The target was a glutaredoxin domain-containing protein from Streptomyces.

Target sequence: MNSPLVFPAPLGAEEARRRSAADGRPVIYWRPGCHYCRRLRFRLGRDAHRAHWVDIWRDPAAAAAVRAVADGNETVPTVVLPDGRARVNPDAEWVRGLL

Starting minibinder: SKREELKEFYIEYLDRIQDELSKIAKSDEERRAIAEKKNELDELVYSYFYGGSVDKAELARAIRAAAEEVRKKVSSESLNKLLDKLEKLQ

Every structure and every change in binding described here was predicted by computer, and none was measured in an experiment.

## Mutant 1: Asp42 to Ala

We began in the binder's second helix with Asp42 to Ala, replacing a side chain that only grazed the target's Arg38. Predicted affinity fell sharply, and the starting design remained our baseline. The mutant could not be placed on the target with confidence. Even without close contact, the negative charge may have helped attract that arginine.

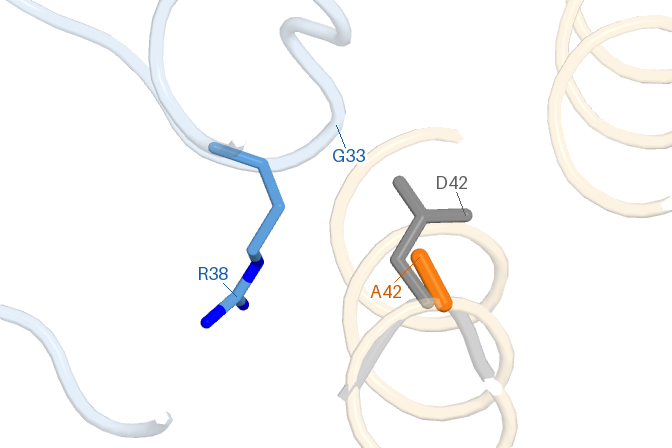
Asp42 to Ala, laid onto the earlier pose near target Gly33 and Arg38, with the old side chain gray, the new one orange and target residues blue. Only one of the repeated predictions is pictured each time, with dashes for its possible hydrogen bonds; the text counts only contacts that most of the models share.

## Mutant 2: Arg32 to Glu

The binder's Arg32 lay against target Trp57 and hydrogen-bonded to its backbone. With Arg32 to Glu, predicted affinity dropped far below the baseline, and no reliable arrangement emerged. Glutamate cannot donate hydrogen bonds as arginine does, which probably contributed.

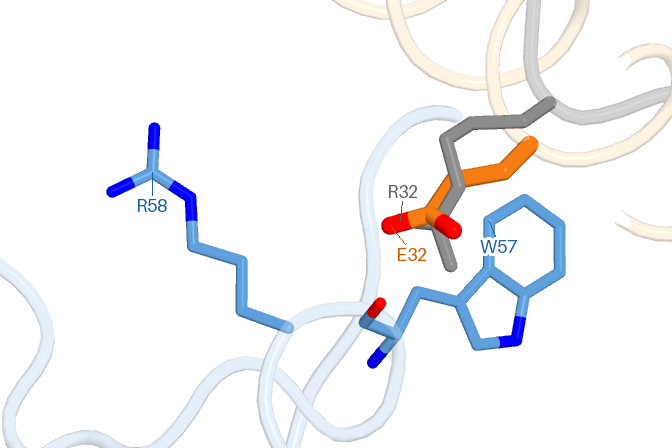
Arg32 to Glu, overlaid on the earlier pose beside target Trp57 and Arg58.

## Mutant 3: Asp15 to Phe

In the first helix, Asp15 to Phe replaced a residue that lightly brushed target Gly33 and His35. The result was a large fall in predicted affinity, with the binder's position left uncertain. A bulky, uncharged ring may have been a poor match for this polar patch.

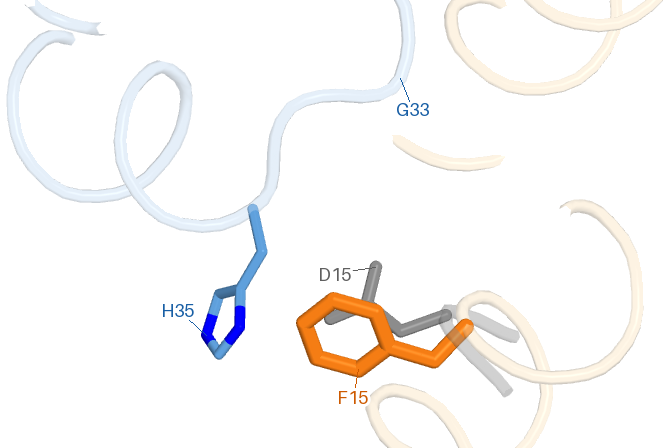
Asp15 to Phe, laid onto the earlier pose with target Gly33 and His35.

## Mutant 4: Tyr50 to Phe, Glu87 to Asp

Here two replacements came together, Tyr50 to Phe in the second helix and Glu87 to Asp in the fourth. Tyr50 rested on target Phe42, while Glu87 had no lasting contact. Predicted affinity rose, and both replacements entered the baseline.

Phe50 now met target Phe42, Gly45 and Arg46, with a backbone hydrogen bond to Arg46, while Asp87 stayed out of the interface. The whole binder also shifted. Its Lys7 reached target Phe42, its Ile11 moved from target His35 to Arg38, and its Asp15 formed a salt bridge with that arginine, although its Lys38 and Asn39 gave up contacts. Removing the hydroxyl plausibly let the ring settle differently, but this pair alone could not assign the credit.

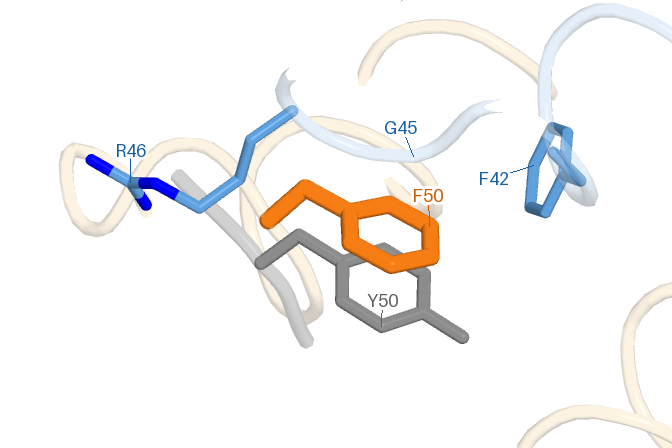
Tyr50 to Phe near target Phe42, Gly45 and Arg46, with the old binder laid onto the new pose.

## Mutant 5: Arg32 to Lys, Ala35 to Phe

Arg32 to Lys and Ala35 to Phe changed second-helix residues that both leaned on target Trp57. Together they lowered predicted affinity greatly, leaving no trustworthy model of the complex. Either losing arginine's flat end group or crowding the tryptophan with a new ring could have been responsible.

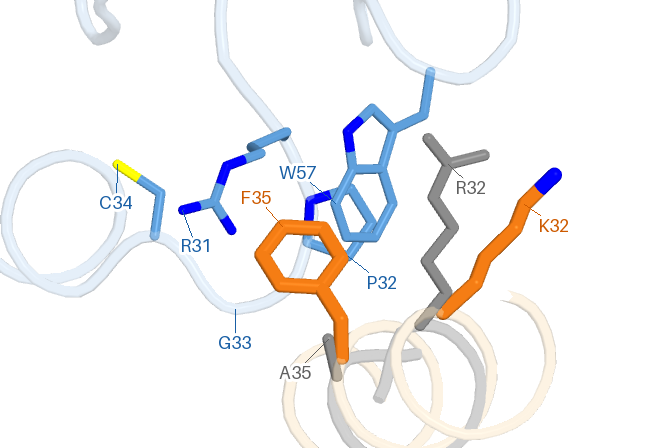
Arg32 to Lys and Ala35 to Phe on the earlier pose, with target Pro32, Gly33 and Trp57 among their neighbors.

## Mutant 6: Ile11 to Val

Ile11 to Val trimmed a single carbon from a first-helix side chain that sat against target Arg38 and Phe42. Predicted affinity plunged, and the binder no longer docked convincingly. Isoleucine's extra reach may have been needed to fill the space between those residues.

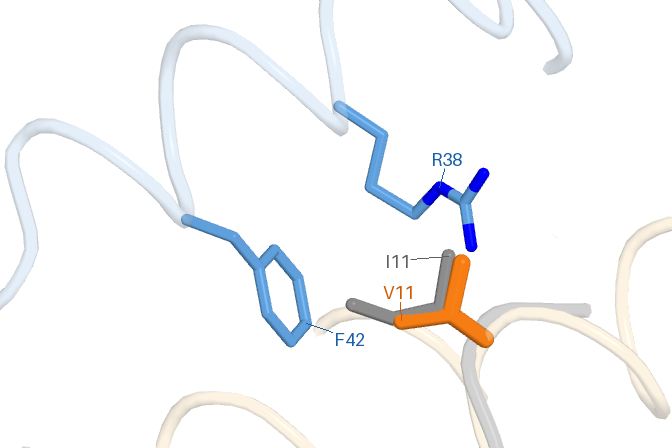
Ile11 to Val, overlaid on the earlier pose with target Arg38 and Phe42.

## Mutant 7: Phe50 to Tyr

Phe50 to Tyr restored the hydroxyl on the ring touching target Phe42, Gly45 and Arg46. Predicted affinity fell a long way. The tyrosine still met Gly45 and Arg46, but it hydrogen-bonded to the backbone of Phe42 instead of packing against that residue, and the backbone bond to Arg46 vanished. Since the binder kept Asp87, this pointed to Phe50 as the useful part of mutant 4.

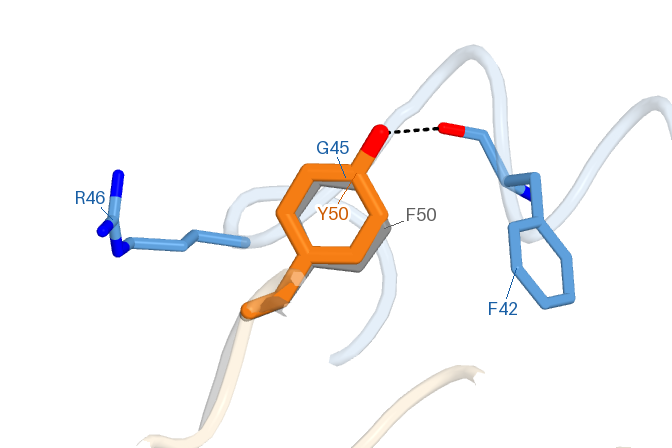
Phe50 to Tyr beside target Phe42, Gly45 and Arg46.

## Mutant 8: Ala35 to Glu, Asp42 to Val

Next came Ala35 to Glu with Asp42 to Val. The alanine touched target Trp57, and the aspartate by now formed a salt bridge with target Arg38. The pair caused a steep loss of predicted affinity and gave no dependable pose. Valine could not keep that bridge, and glutamate may have suited the tryptophan poorly, but the effects could not be separated.

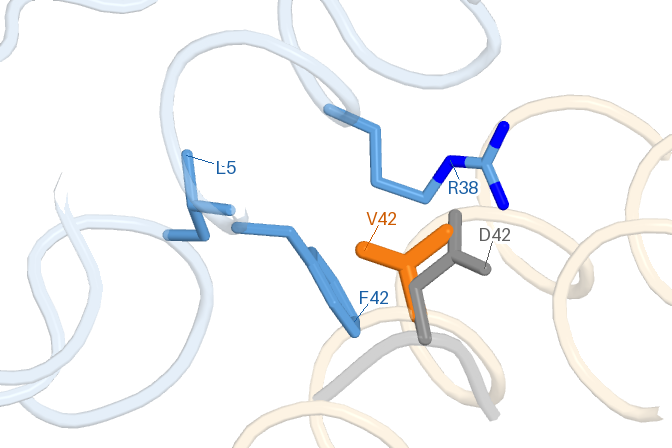
Asp42 to Val on the earlier pose, with target Leu5, Arg38 and Phe42.

## Mutant 9: Asp15 to Leu

In this baseline, the binder's Asp15 hydrogen-bonded to target His35 and made salt bridges with target Arg38 and Arg39. Asp15 to Leu sent predicted affinity far down, and the placement became doubtful. Like phenylalanine earlier, leucine offered those arginines no countercharge, which was the likely problem.

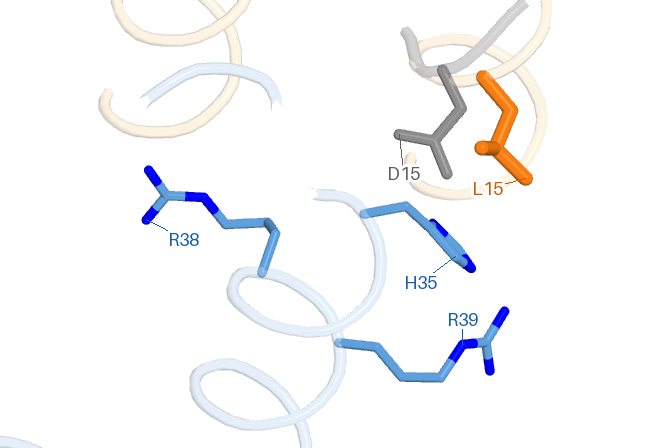
Asp15 to Leu among target His35, Arg38 and Arg39.

## Mutant 10: Ala35 to Tyr, Tyr46 to Phe

This mutant combined Ala35 to Tyr, next to target Trp57, with Tyr46 to Phe further along the second helix. Tyr46 lay across target Arg41, Phe42 and Gly45 and hydrogen-bonded to the glycine's backbone. Predicted affinity fell heavily, and the complex could not be modelled with confidence. Crowding at position 35 was a suspect, though that position was never changed alone.

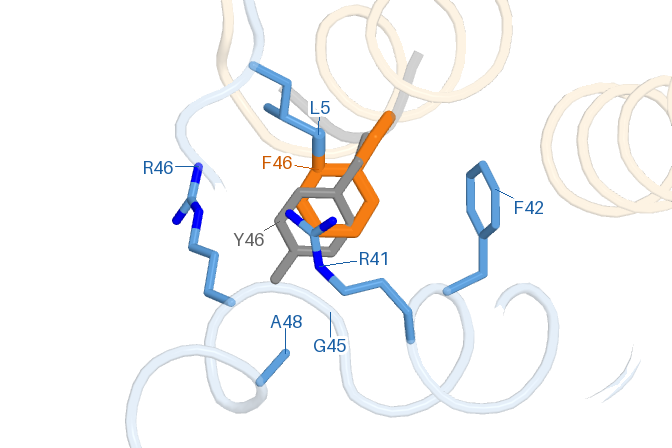
Tyr46 to Phe, with nearby target residues including Arg41, Phe42 and Gly45.

## Mutant 11: Phe50 to Leu

Phe50 to Leu put a branched hydrophobic side chain where the ring met target Phe42, Gly45 and Arg46. The fall in predicted affinity was large, and no clear binding mode remained. Hydrophobic character alone apparently could not stand in for the ring's flat shape.

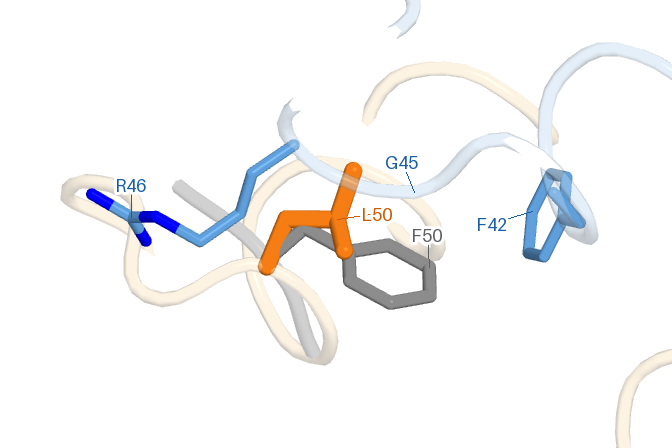
Phe50 to Leu, laid onto the earlier pose with target Phe42, Gly45 and Arg46.

## Mutant 12: Lys38 to Ile

The binder's Lys38, in the second helix, held a positive charge close to the target's Arg38. With Lys38 to Ile, predicted affinity rose, and this mutant became the baseline.

The isoleucine itself made only glancing contact with that arginine. However, the binder's Leu14 now rested against it and its Gln18 hydrogen-bonded to it. Binder Ile11 also reached target Arg39, while binder Asp15 lost its hydrogen bond to target His35. Removing the repulsion probably let the arginine nestle against the first helix.

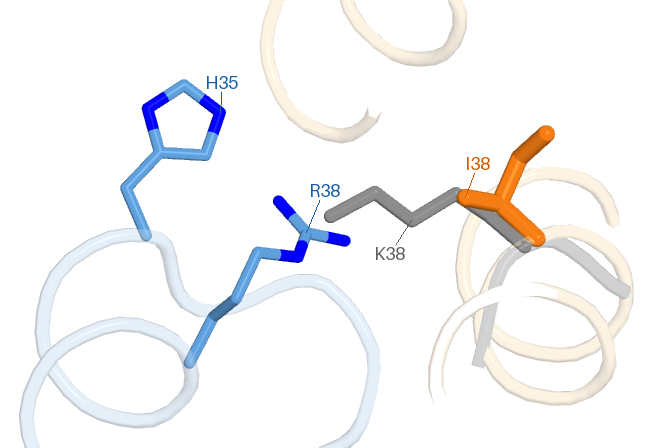
Lys38 to Ile near target His35 and Arg38.

## Mutant 13: Tyr13 to Val

Tyr13 to Val changed a first-helix residue that had no persistent contact with the target. Predicted affinity went up, so the replacement was carried forward. Valine stayed clear of the target too, and the contacts did not explain the gain.

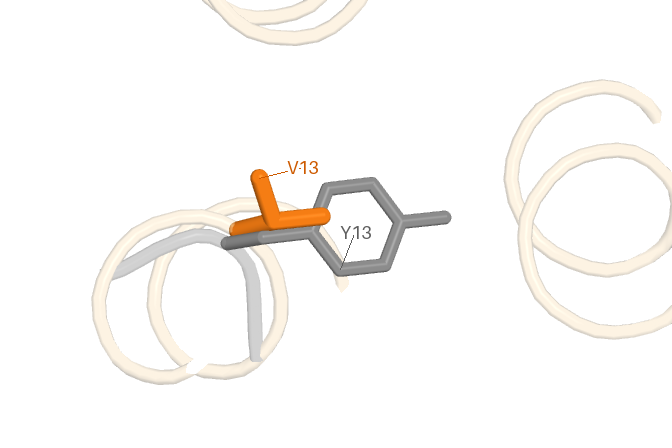
Tyr13 to Val, with no target residue close enough to be drawn.

## Mutant 14: Phe50 to Gly

Phe50 to Gly removed the ring lying on target Phe42 and Gly45. Predicted affinity fell. The backbone hydrogen bond to target Arg46 survived, but the ring's packing was gone, and binder Glu43 lost touch with target Ser3. The missing packing was the likely cost. The fall was milder than with leucine, though against a different baseline.

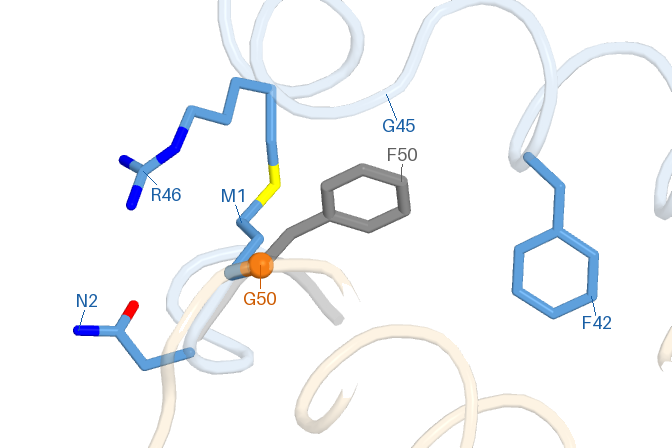
Phe50 to Gly with target Met1, Asn2, Phe42, Gly45 and Arg46.

## Mutant 15: Phe50 to Trp

Phe50 to Trp offered a larger ring to the same target residues, Phe42 and Gly45. Predicted affinity held about level, and the baseline kept phenylalanine. Tryptophan covered both and target Arg46 as well, but the backbone hydrogen bond disappeared, as did binder Ile11's contact with target Arg38. Gains and losses may have cancelled.

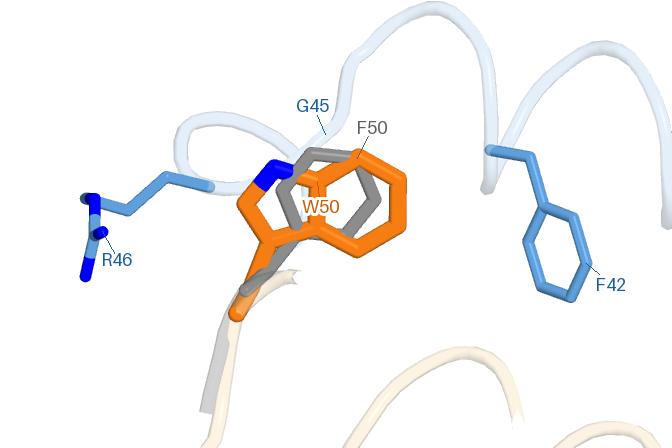
Phe50 to Trp beside target Phe42, Gly45 and Arg46.

## Mutant 16: Asp42 to Asn, Tyr46 to Phe

Asp42 to Asn removed the charge paired with target Arg38, and Tyr46 to Phe removed the hydroxyl bonded to target Gly45. Predicted affinity was essentially unchanged, and neither replacement was kept.

Asn42 hydrogen-bonded to target Arg38 and touched target Phe42, while Phe46 preserved the ring's packing. Elsewhere, binder Ala35 gained contact with target Pro32, and binder Phe50 lost its backbone bond. A neutral polar partner for the arginine thus seemed adequate here, and the hydroxyl dispensable, which added to the suspicion on Tyr35 in mutant 10.

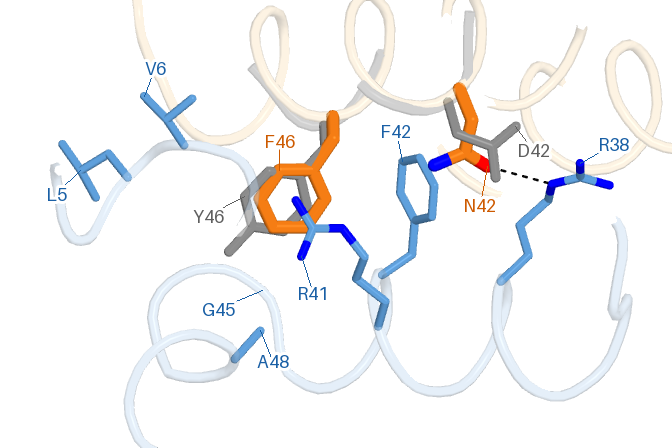
Asp42 to Asn and Tyr46 to Phe, with target residues including Arg38, Arg41, Phe42 and Gly45.

## Mutant 17: Phe9 to Ala, Asp42 to Ala

Phe9 to Ala, at a first-helix position outside the interface, came with Asp42 to Ala, at the salt bridge to target Arg38. Predicted affinity dropped steeply. Ala42 scarcely reached the arginine, and the binder's Lys7, Ile11 and Leu14 all lost contacts. Mutant 1 suggested position 42 as the cause, although Ala9, still away from the target, might have disturbed the binder's own packing.

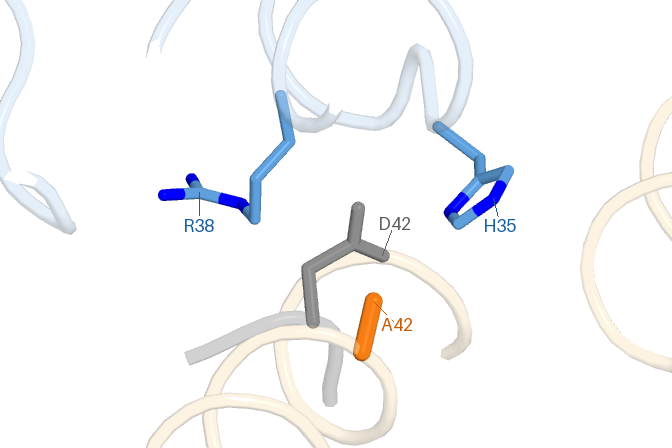
Asp42 to Ala near target His35 and Arg38, with the old binder laid onto the new pose.

## What the predictions favored

The best design was mutant 13, carrying Tyr13 to Val, Lys38 to Ile, Tyr50 to Phe and Glu87 to Asp. Its predicted affinity was far above that of the start, and its interface was modelled with confidence.

Final sequence: SKREELKEFYIEVLDRIQDELSKIAKSDEERRAIAEKINELDELVYSYFFGGSVDKAELARAIRAAAEEVRKKVSSESLNKLLDKLDKLQ

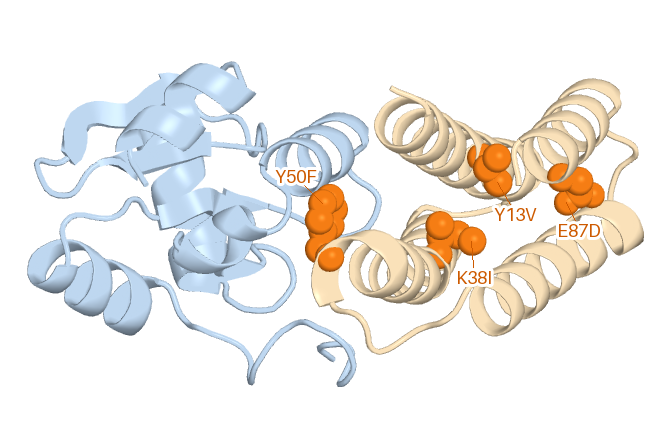
The whole final complex, with the target pale blue, the binder pale orange and side chains that differ from the start as orange spheres.

So what did this target want? Around its Arg38 and Arg39, the predictions favored a binder with an acid at position 15, a hydrogen-bonding Asp or Asn at 42, and an uncharged residue in place of lysine at 38. Around target Phe42, they favored a full-length isoleucine at binder position 11, an aromatic ring at 46, and Phe or Trp at 50. At target Trp57, they favored keeping the binder's Arg32 and probably its small Ala35.

The binder changes to avoid, by these predictions, were hydrophobic replacements at 15 or 42, a shorter side chain at 11, a reversed charge at 32, and Tyr, Leu or Gly at 50.